Scientist: The target is a DUF86 domain-containing protein from Pseudomonadota.

Target sequence: MLTGALLGLMEQLALNIITLTEESSEREFFDSRITRAQTLMMLGNLAKSAANLPPAACERLPQIDWAAWHAVRIALAKPDAHPLQIWVAIKELTPMTLHHLYDYRRTQPQLFSMVM

Starting minibinder sequence: SQNTRTFRKYVIILQSVIAANNAKGPTGKLAKDVKAASEYLDEAIKIFFSKTPKEQEAINDKLEEAAEIVAQ

A model of the two together, with the target as the first chain:
């Protein structure tokens, strides 16, 4: 249940991040005070959820770039110092992660019910 | 449609900001704004898809205004 709940939370956060940012350029995003703040908070919560997964659970989902998520969590400690890395995480890492989570849910649904 | 995409964006923003403000235990002048925003969001969700595109734009404009007020 805990592992499955964390994966489900990652899915929802990824979907919300995509919805908030899908029509923005990088400049428009960083100039939008409210959308920027909410998106960065959701990205941080996504990275923290990934960090809370046990290593054994992460090994069952190898197509997800867990190392990239750990790097995002570190970058978000000083988001003003890492705008390109954060934008790449929003526009590339996040949609890729959501795609893989949807595939895992379809092909291995037991992962989303897993208690570890 | 663009109105629908904008609507989804502001629903997400408002739900997130309202939840964050409720977790703080709202006191002071902003609590009335959070309550008003929550009530307007609930009404907007019920009616948005039954409205004309021009009316949908007006709803989205009010949602944006509410988001700016409660996010301060």
């Amino acid at each position: 249940m805990l592992t499955g709940a964390l994966l489900g939370l990652m899915e929802q956060l990824a979907l919300n991040i995509i919805t908030l940012t899908e029509e923005s350029s990088e400049r428009e995003f960083f100039d939008s005070r409210i959308t920027r703040a909410q998106t960065l908070m959701m990205l941080g919560n996504l990275a923290k959820s990934a960090a809370n997964l046990p290593p054994a659970a992460c090994e069952r989902l190898p197509q997800i770039d867990w190392a990239a998520w750990h790097a995002v969590r570190i970058a978000l400690a000083k988001p003003d110092a890492h705008p390109l890395q954060i934008w790449v995480a929003i526009k590339e890492l996040t949609p890729m992660t959501l795609h893989h989570l949807y595939d895992y849910r379809r092909t291995q649904p037991q992962l989303f019910s897993m208690v570890m | 449609s663009q109105n629908t995409r904008t609507f989804r964006k502001y629903v997400i923003i408002l739900q997130s900001v309202i939840a964050a403000n409720n977790a703080k235990g709202p006191t002071g002048k902003l609590a009335k704004d959070v309550k008003a925003a929550s009530e307007y969001l609930d009404e907007a969700i019920k009616i948005f898809f039954s409205k004309t595109p021009k009316e949908q734009e007006a709803i989205n404009d009010k949602l944006e205004e509410a988001a700016e007020i409660v996010a301060q």

Colleague: The structures and binding changes discussed here are all computational predictions, not experimental observations.

Scientist: The first trial is A20E, on the binder's first helix. What happens?

Colleague: Predicted binding is stronger, so this variant becomes the incumbent, the design that subsequent changes are made on and compared with. The alanine has no consistent contact with the target, whereas the longer glutamate hydrogen-bonds to target Q38 and rests against target M41. That extra reach probably explains the gain, which comes despite binder Q2 losing its hydrogen bond to target E23.

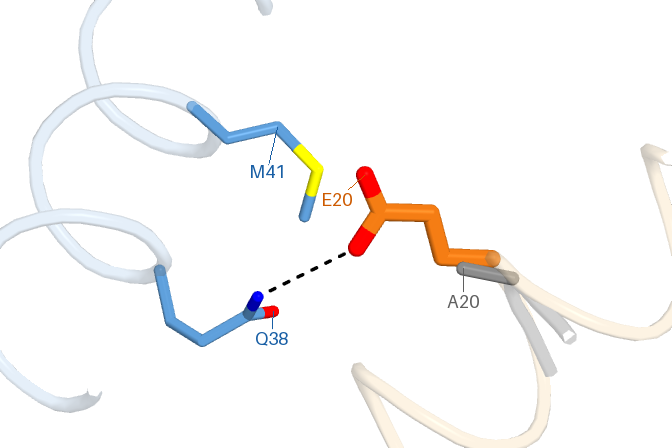
Binder change A20E is shown near target Q38 and M41, with the old side chain gray, the new one orange and the target's residues blue. Here and below, any dashes link polar atoms that lie close in one sampled model; a bond that most other predictions lack is treated as absent in the text.

Scientist: What about A67F, on the binder's third helix?

Colleague: It makes predicted binding much weaker, and the incumbent stays. Binder A67 only grazes target I34. With phenylalanine there, the binder cannot be placed reliably on the target, so there are no new contacts to interpret. A rigid aromatic ring may simply be too large for the space beside I34.

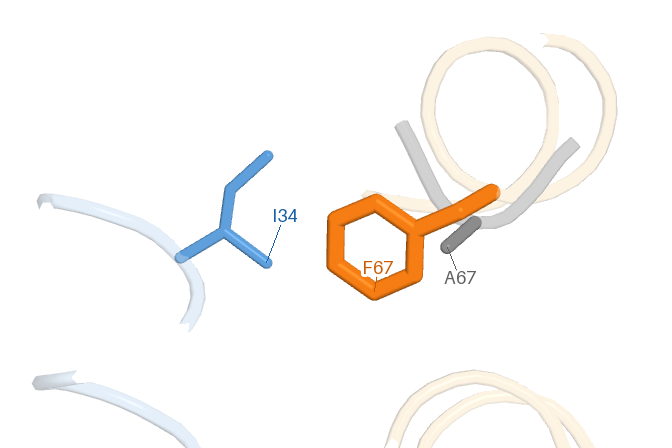
Binder change A67F is shown beside target I34.

Scientist: How does I12F+A71R fare, with changes on the first and third helices?

Colleague: The pair is predicted to bind far more weakly and is set aside. In the incumbent, binder I12 nestles against target N16, T19 and L20, while binder A71 sits against target I34. The variant has no trustworthy bound arrangement. Both replacements add bulk, and arginine also brings a charge toward a hydrophobic side chain. Either could be disruptive, but this trial cannot separate them.

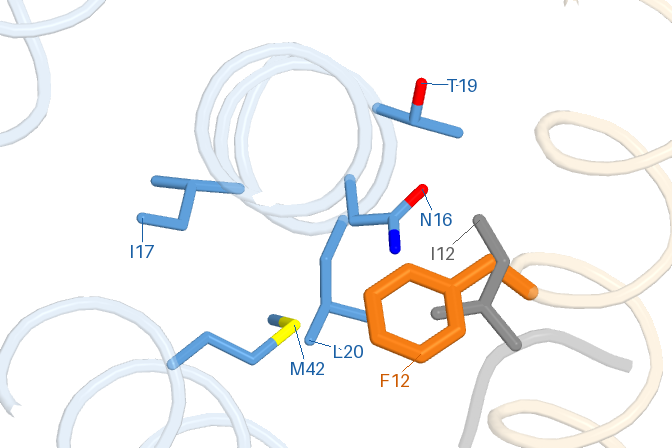
Binder change I12F is shown with target N16, I17, T19, L20 and M42.

Scientist: And R8V, on the first helix?

Colleague: Predicted binding is weaker, so the binder keeps R8. Arginine and valine both just brush target T19, which leaves the direct contacts with little to explain. Neighboring binder K9 does lose its contact with target L20. Valine is less suited to a helix than arginine, so it may unsettle this stretch of the binder.

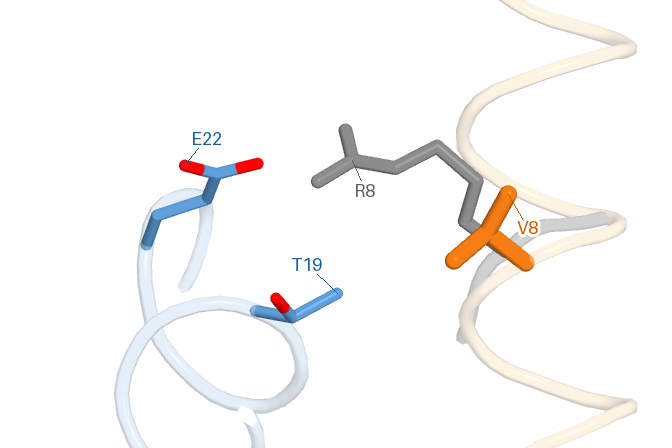
Binder change R8V is shown near target T19 and E22.

Scientist: What does I12V do, one turn along that helix?

Colleague: It leaves predicted binding about the same, and the incumbent keeps I12. Valine is one carbon smaller than isoleucine but is similarly branched and hydrophobic, and it still meets target N16, T19 and L20. The extra carbon appears dispensable on this patch.

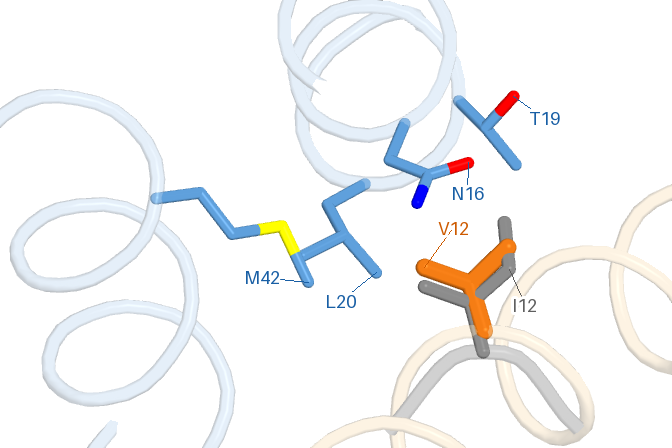
Binder change I12V is shown with target N16, T19, L20 and M42.

Scientist: Suppose the charge at binder position 20 is reversed, with E20R?

Colleague: That gives weaker predicted binding, so E20 stays. Arginine still lies against target M41 but lacks the glutamate's hydrogen bond to target Q38. Binder I13 picks up a contact with target I34, without making up the difference. This suggests that length alone is insufficient at position 20. Glutamate can accept a hydrogen bond from the Q38 amide, which an arginine side chain cannot do.

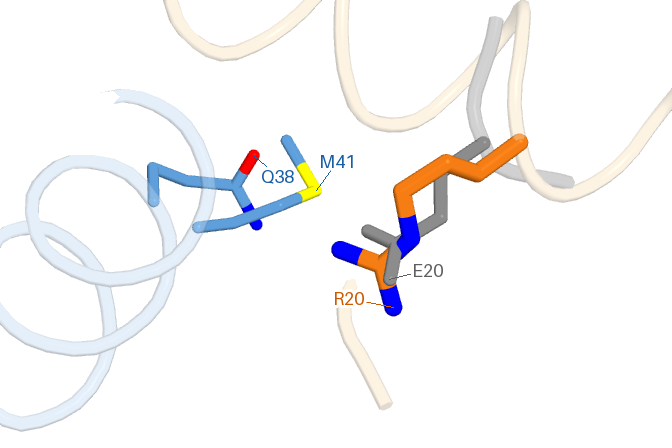
Binder change E20R is shown near target Q38 and M41.

Scientist: How about I13L, in the middle of the first helix?

Colleague: Predicted binding is much stronger, and the incumbent now carries I13L+A20E. The isoleucine touches target L20 and T35. Leucine keeps L20 and exchanges T35 for target I34 and Q38. Elsewhere, binder S16 settles against target Q38, and binder Q2 regains its hydrogen bond to target E23.

The two side chains are the same size, so shape is the likely explanation. Leucine branches farther from the backbone, which may let it bridge the target surface between L20 and I34 while its neighbors sit more snugly.

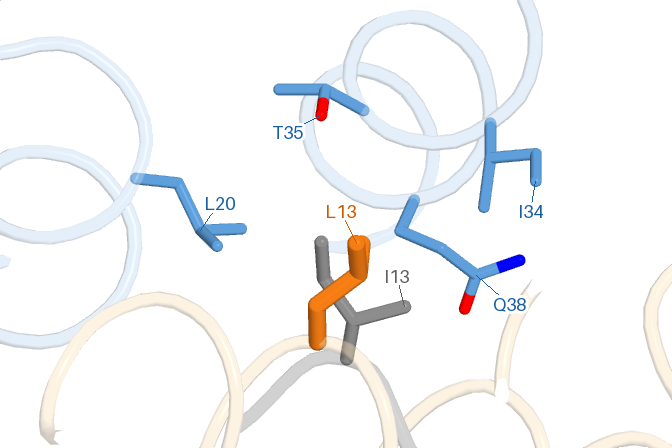
Binder change I13L is shown with target L20, I34, T35 and Q38.

Scientist: What comes of changing adjacent first-helix residues with I12K+L13F?

Colleague: Much weaker predicted binding, and neither change is kept. In the incumbent, binder I12 covers target N16, T19 and L20, and binder L13 spans target L20, I34 and Q38. The variant's placement is too uncertain to say what replaces those contacts. Lysine might bury a charge beside target L20, and phenylalanine might overfill the space that leucine fits, but their separate effects are unknown.

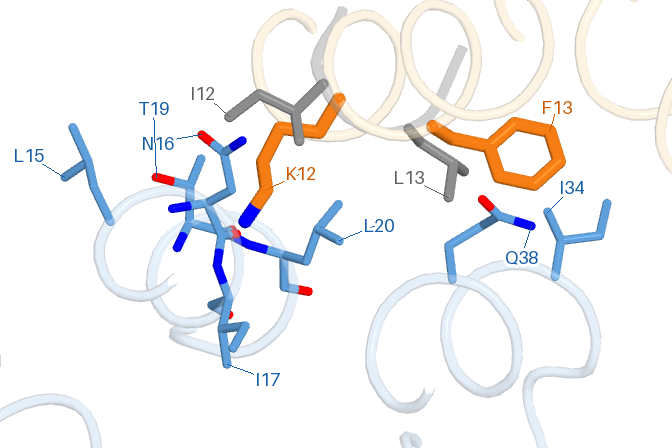
Binder changes I12K+L13F are laid onto the earlier design's pose, with target L15, N16, I17, T19, L20, I34 and Q38.

Scientist: What is the result of K9L, also on the first helix?

Colleague: Binding is predicted to be far weaker, so K9 remains. The lysine lies against target L20, whereas leucine only skims target T19 and L20. The hydrogen bond from binder Q2 to target E23 also disappears. Although lysine is charged at its tip, its long, flexible stem is hydrocarbon, and it may reach a hydrophobic surface that the shorter, branched leucine cannot cover.

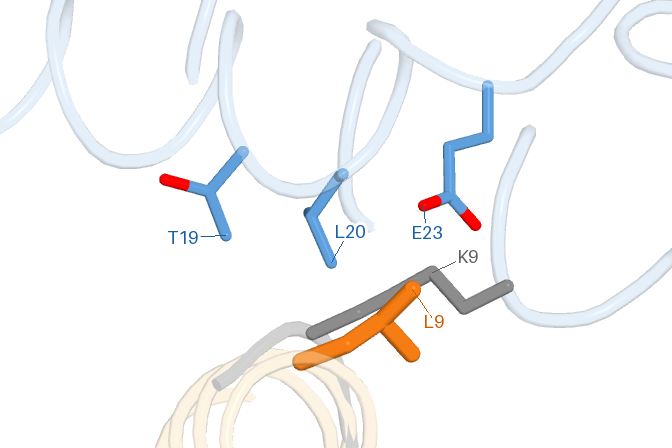
Binder change K9L is shown near target T19, L20 and E23.

Scientist: And E68D, on the third helix?

Colleague: Predicted binding weakens, and the change is dropped. Binder E68 leans on target I34, but aspartate hardly reaches it. Both residues are negatively charged, so the loss plausibly comes from shortening the side chain by a carbon, perhaps together with aspartate's poorer fit in a helix.

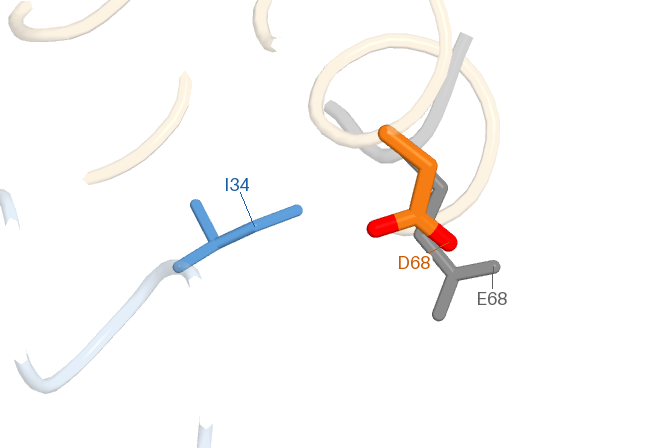
Binder change E68D is shown beside target I34.

Scientist: How does V17I+Y40L compare, on the first and second helices?

Colleague: Its predicted binding is weaker than the incumbent's, so V17 and Y40 stay. Isoleucine at binder position 17 touches target Q38 just as valine does, and neither residue at binder position 40 makes lasting contact with the target. Binder K9 gains a contact with target T19, while binder S16 stops packing against target Q38. The larger isoleucine could displace its neighbor, or replacing the tyrosine could alter the binder's own fold. The trial does not distinguish these possibilities.

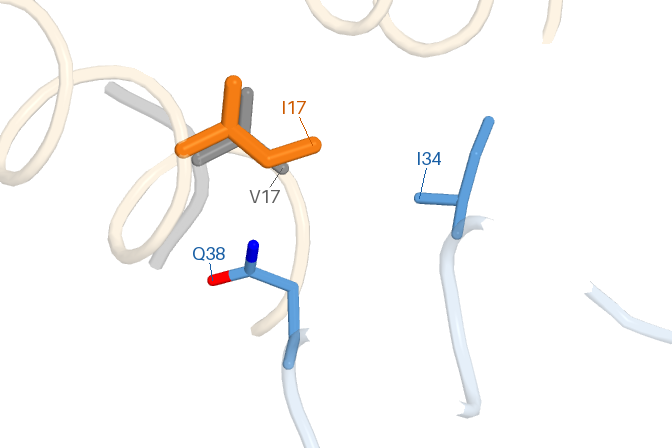
Binder change V17I is shown near target I34 and Q38.

Scientist: What about V17A by itself?

Colleague: Predicted binding becomes much weaker, and valine is retained. Alanine makes a backbone hydrogen bond to target Q38, but the valine's packing against that residue is gone, as is the packing from binder S16. It seems that Q38, although polar, needs a side chain fitted against it, and a backbone hydrogen bond is a poor substitute.

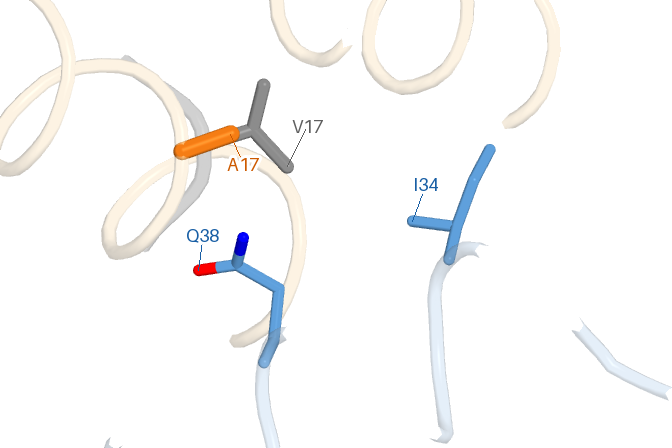
Binder change V17A is shown with target I34 and Q38.

Scientist: What happens with I12V+A67I, on the first and third helices?

Colleague: Together they give stronger predicted binding, and both join I13L and A20E in the incumbent. Binder V12 preserves the contacts with target N16, T19 and L20. Binder I67 now rests against target I34, which alanine scarcely reached, while binder E68 loses its own contact with I34.

Since I12V alone makes little difference in an earlier incumbent, A67I is the likelier source of the gain, though it is not tested alone. Isoleucine may fill a gap that is too wide for alanine and too tight for phenylalanine.

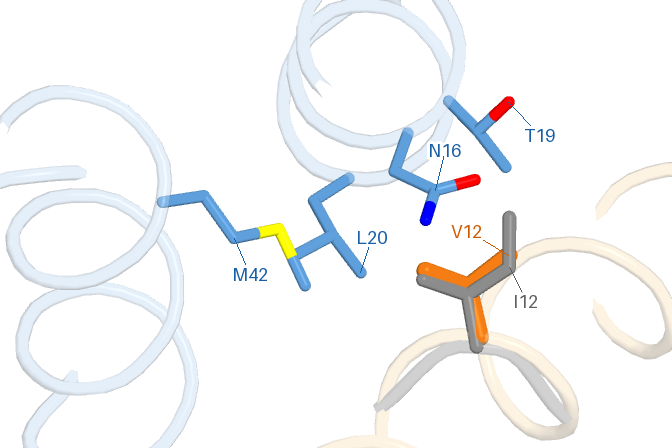
Binder change I12V is shown near target N16, T19, L20 and M42.

Scientist: And E20Q, which removes a charge from the first helix?

Colleague: Predicted binding is essentially unchanged, so the incumbent keeps E20. Glutamine hydrogen-bonds to target Q38 as glutamate does. Binder Q72 loses a backbone hydrogen bond to target R33, with no evident net cost. Taken with the alanine and arginine variants, this suggests that position 20 needs a hydrogen-bonding partner for Q38 more than it needs a negative charge.

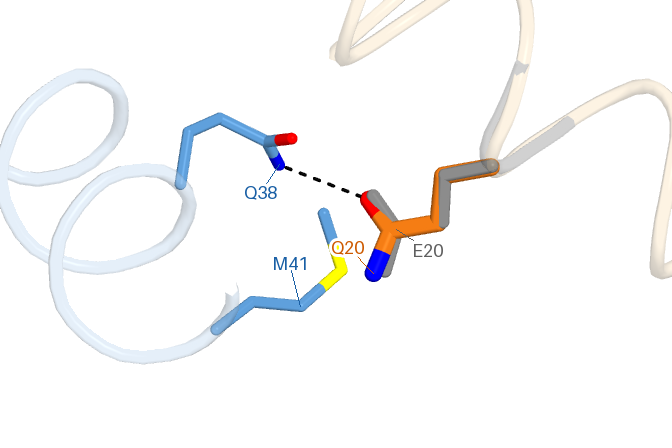
Binder change E20Q is shown with target Q38 and M41.

Scientist: What does V17N do on that same helix?

Colleague: It is predicted to bind more weakly and is not carried forward. Asparagine sits against target Q38 as valine does, so the contacts do not explain the difference. One possibility is that its polar amide gives up water on binding without gaining a hydrogen bond in return.

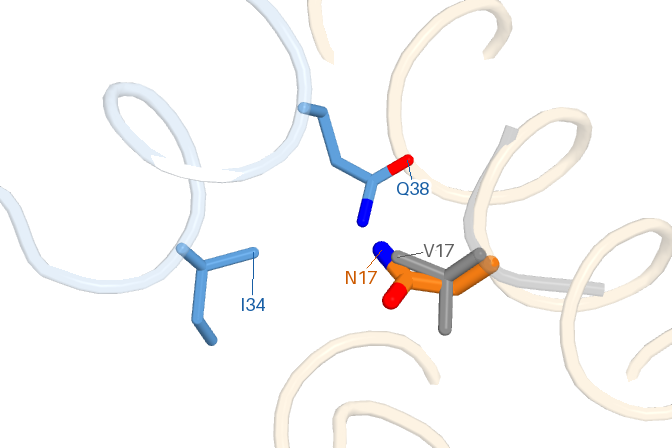
Binder change V17N is shown beside target I34 and Q38.

Scientist: How does K9N+V12T fare, with both changes on the first helix?

Colleague: Predicted binding is far weaker, and the incumbent stands. Binder K9 and V12 both cover target L20, with V12 also meeting target N16 and T19. No dependable bound structure emerges for the variant. Asparagine lacks lysine's long stem, and threonine swaps one of valine's methyl groups for a hydroxyl. Both could reduce the hydrophobic cover over L20, though neither can be singled out.

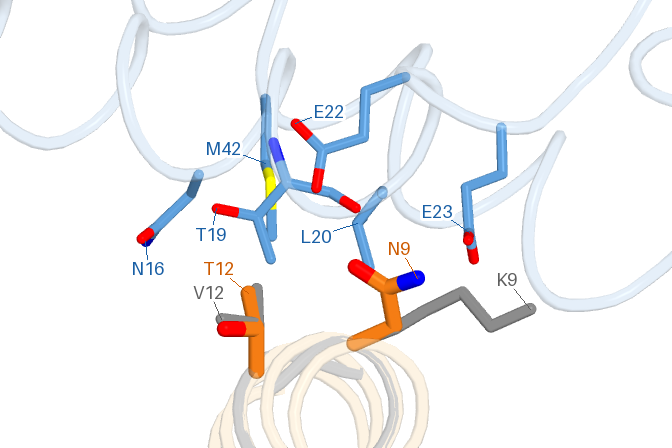
Binder changes K9N+V12T are laid onto the earlier design's pose, with target N16, T19, L20, E22, E23 and M42.

Scientist: Which design ranks best overall?

Colleague: The one carrying I12V+I13L+A20E+A67I. Its predicted binding is much stronger than the starting design's, and its interface is modelled with confidence.

Final sequence: SQNTRTFRKYVVLLQSVIAENNAKGPTGKLAKDVKAASEYLDEAIKIFFSKTPKEQEAINDKLEEAIEIVAQ

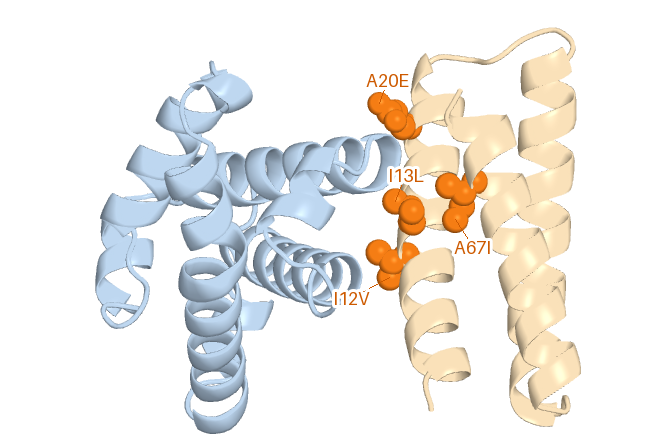
The whole final complex is shown with the target pale blue, the binder pale orange and the side chains that differ from the start as orange spheres.

Scientist: So what does this target want from a binder?

Colleague: The predictions favor well-fitted aliphatic side chains over target L20 and I34, with both packing and hydrogen bonds around target Q38. The binder's first helix carries most of this. It does best with lysine's long stem at position 9, valine or isoleucine at 12, leucine at 13 and valine at 17. Binder S16 and either glutamate or glutamine at 20 supply hydrogen bonds to target Q38.

Near the start of that helix, binder Q2 hydrogen-bonds to target E23 and binder R5 forms a salt bridge with it, though neither is varied. On the third helix, binder I67 and A71 cover target I34.

The predictions disfavor phenylalanine at binder position 67, arginine at 20, alanine or asparagine at 17, and the shorter side chains of R8V, K9L and E68D. Aromatic residues at 12 or 13, polar or charged residues at 12, and arginine at 71 also look risky, though that evidence comes only from paired changes. Against this surface, shape and reach appear to matter more for predicted binding than added bulk or hydrophobicity alone.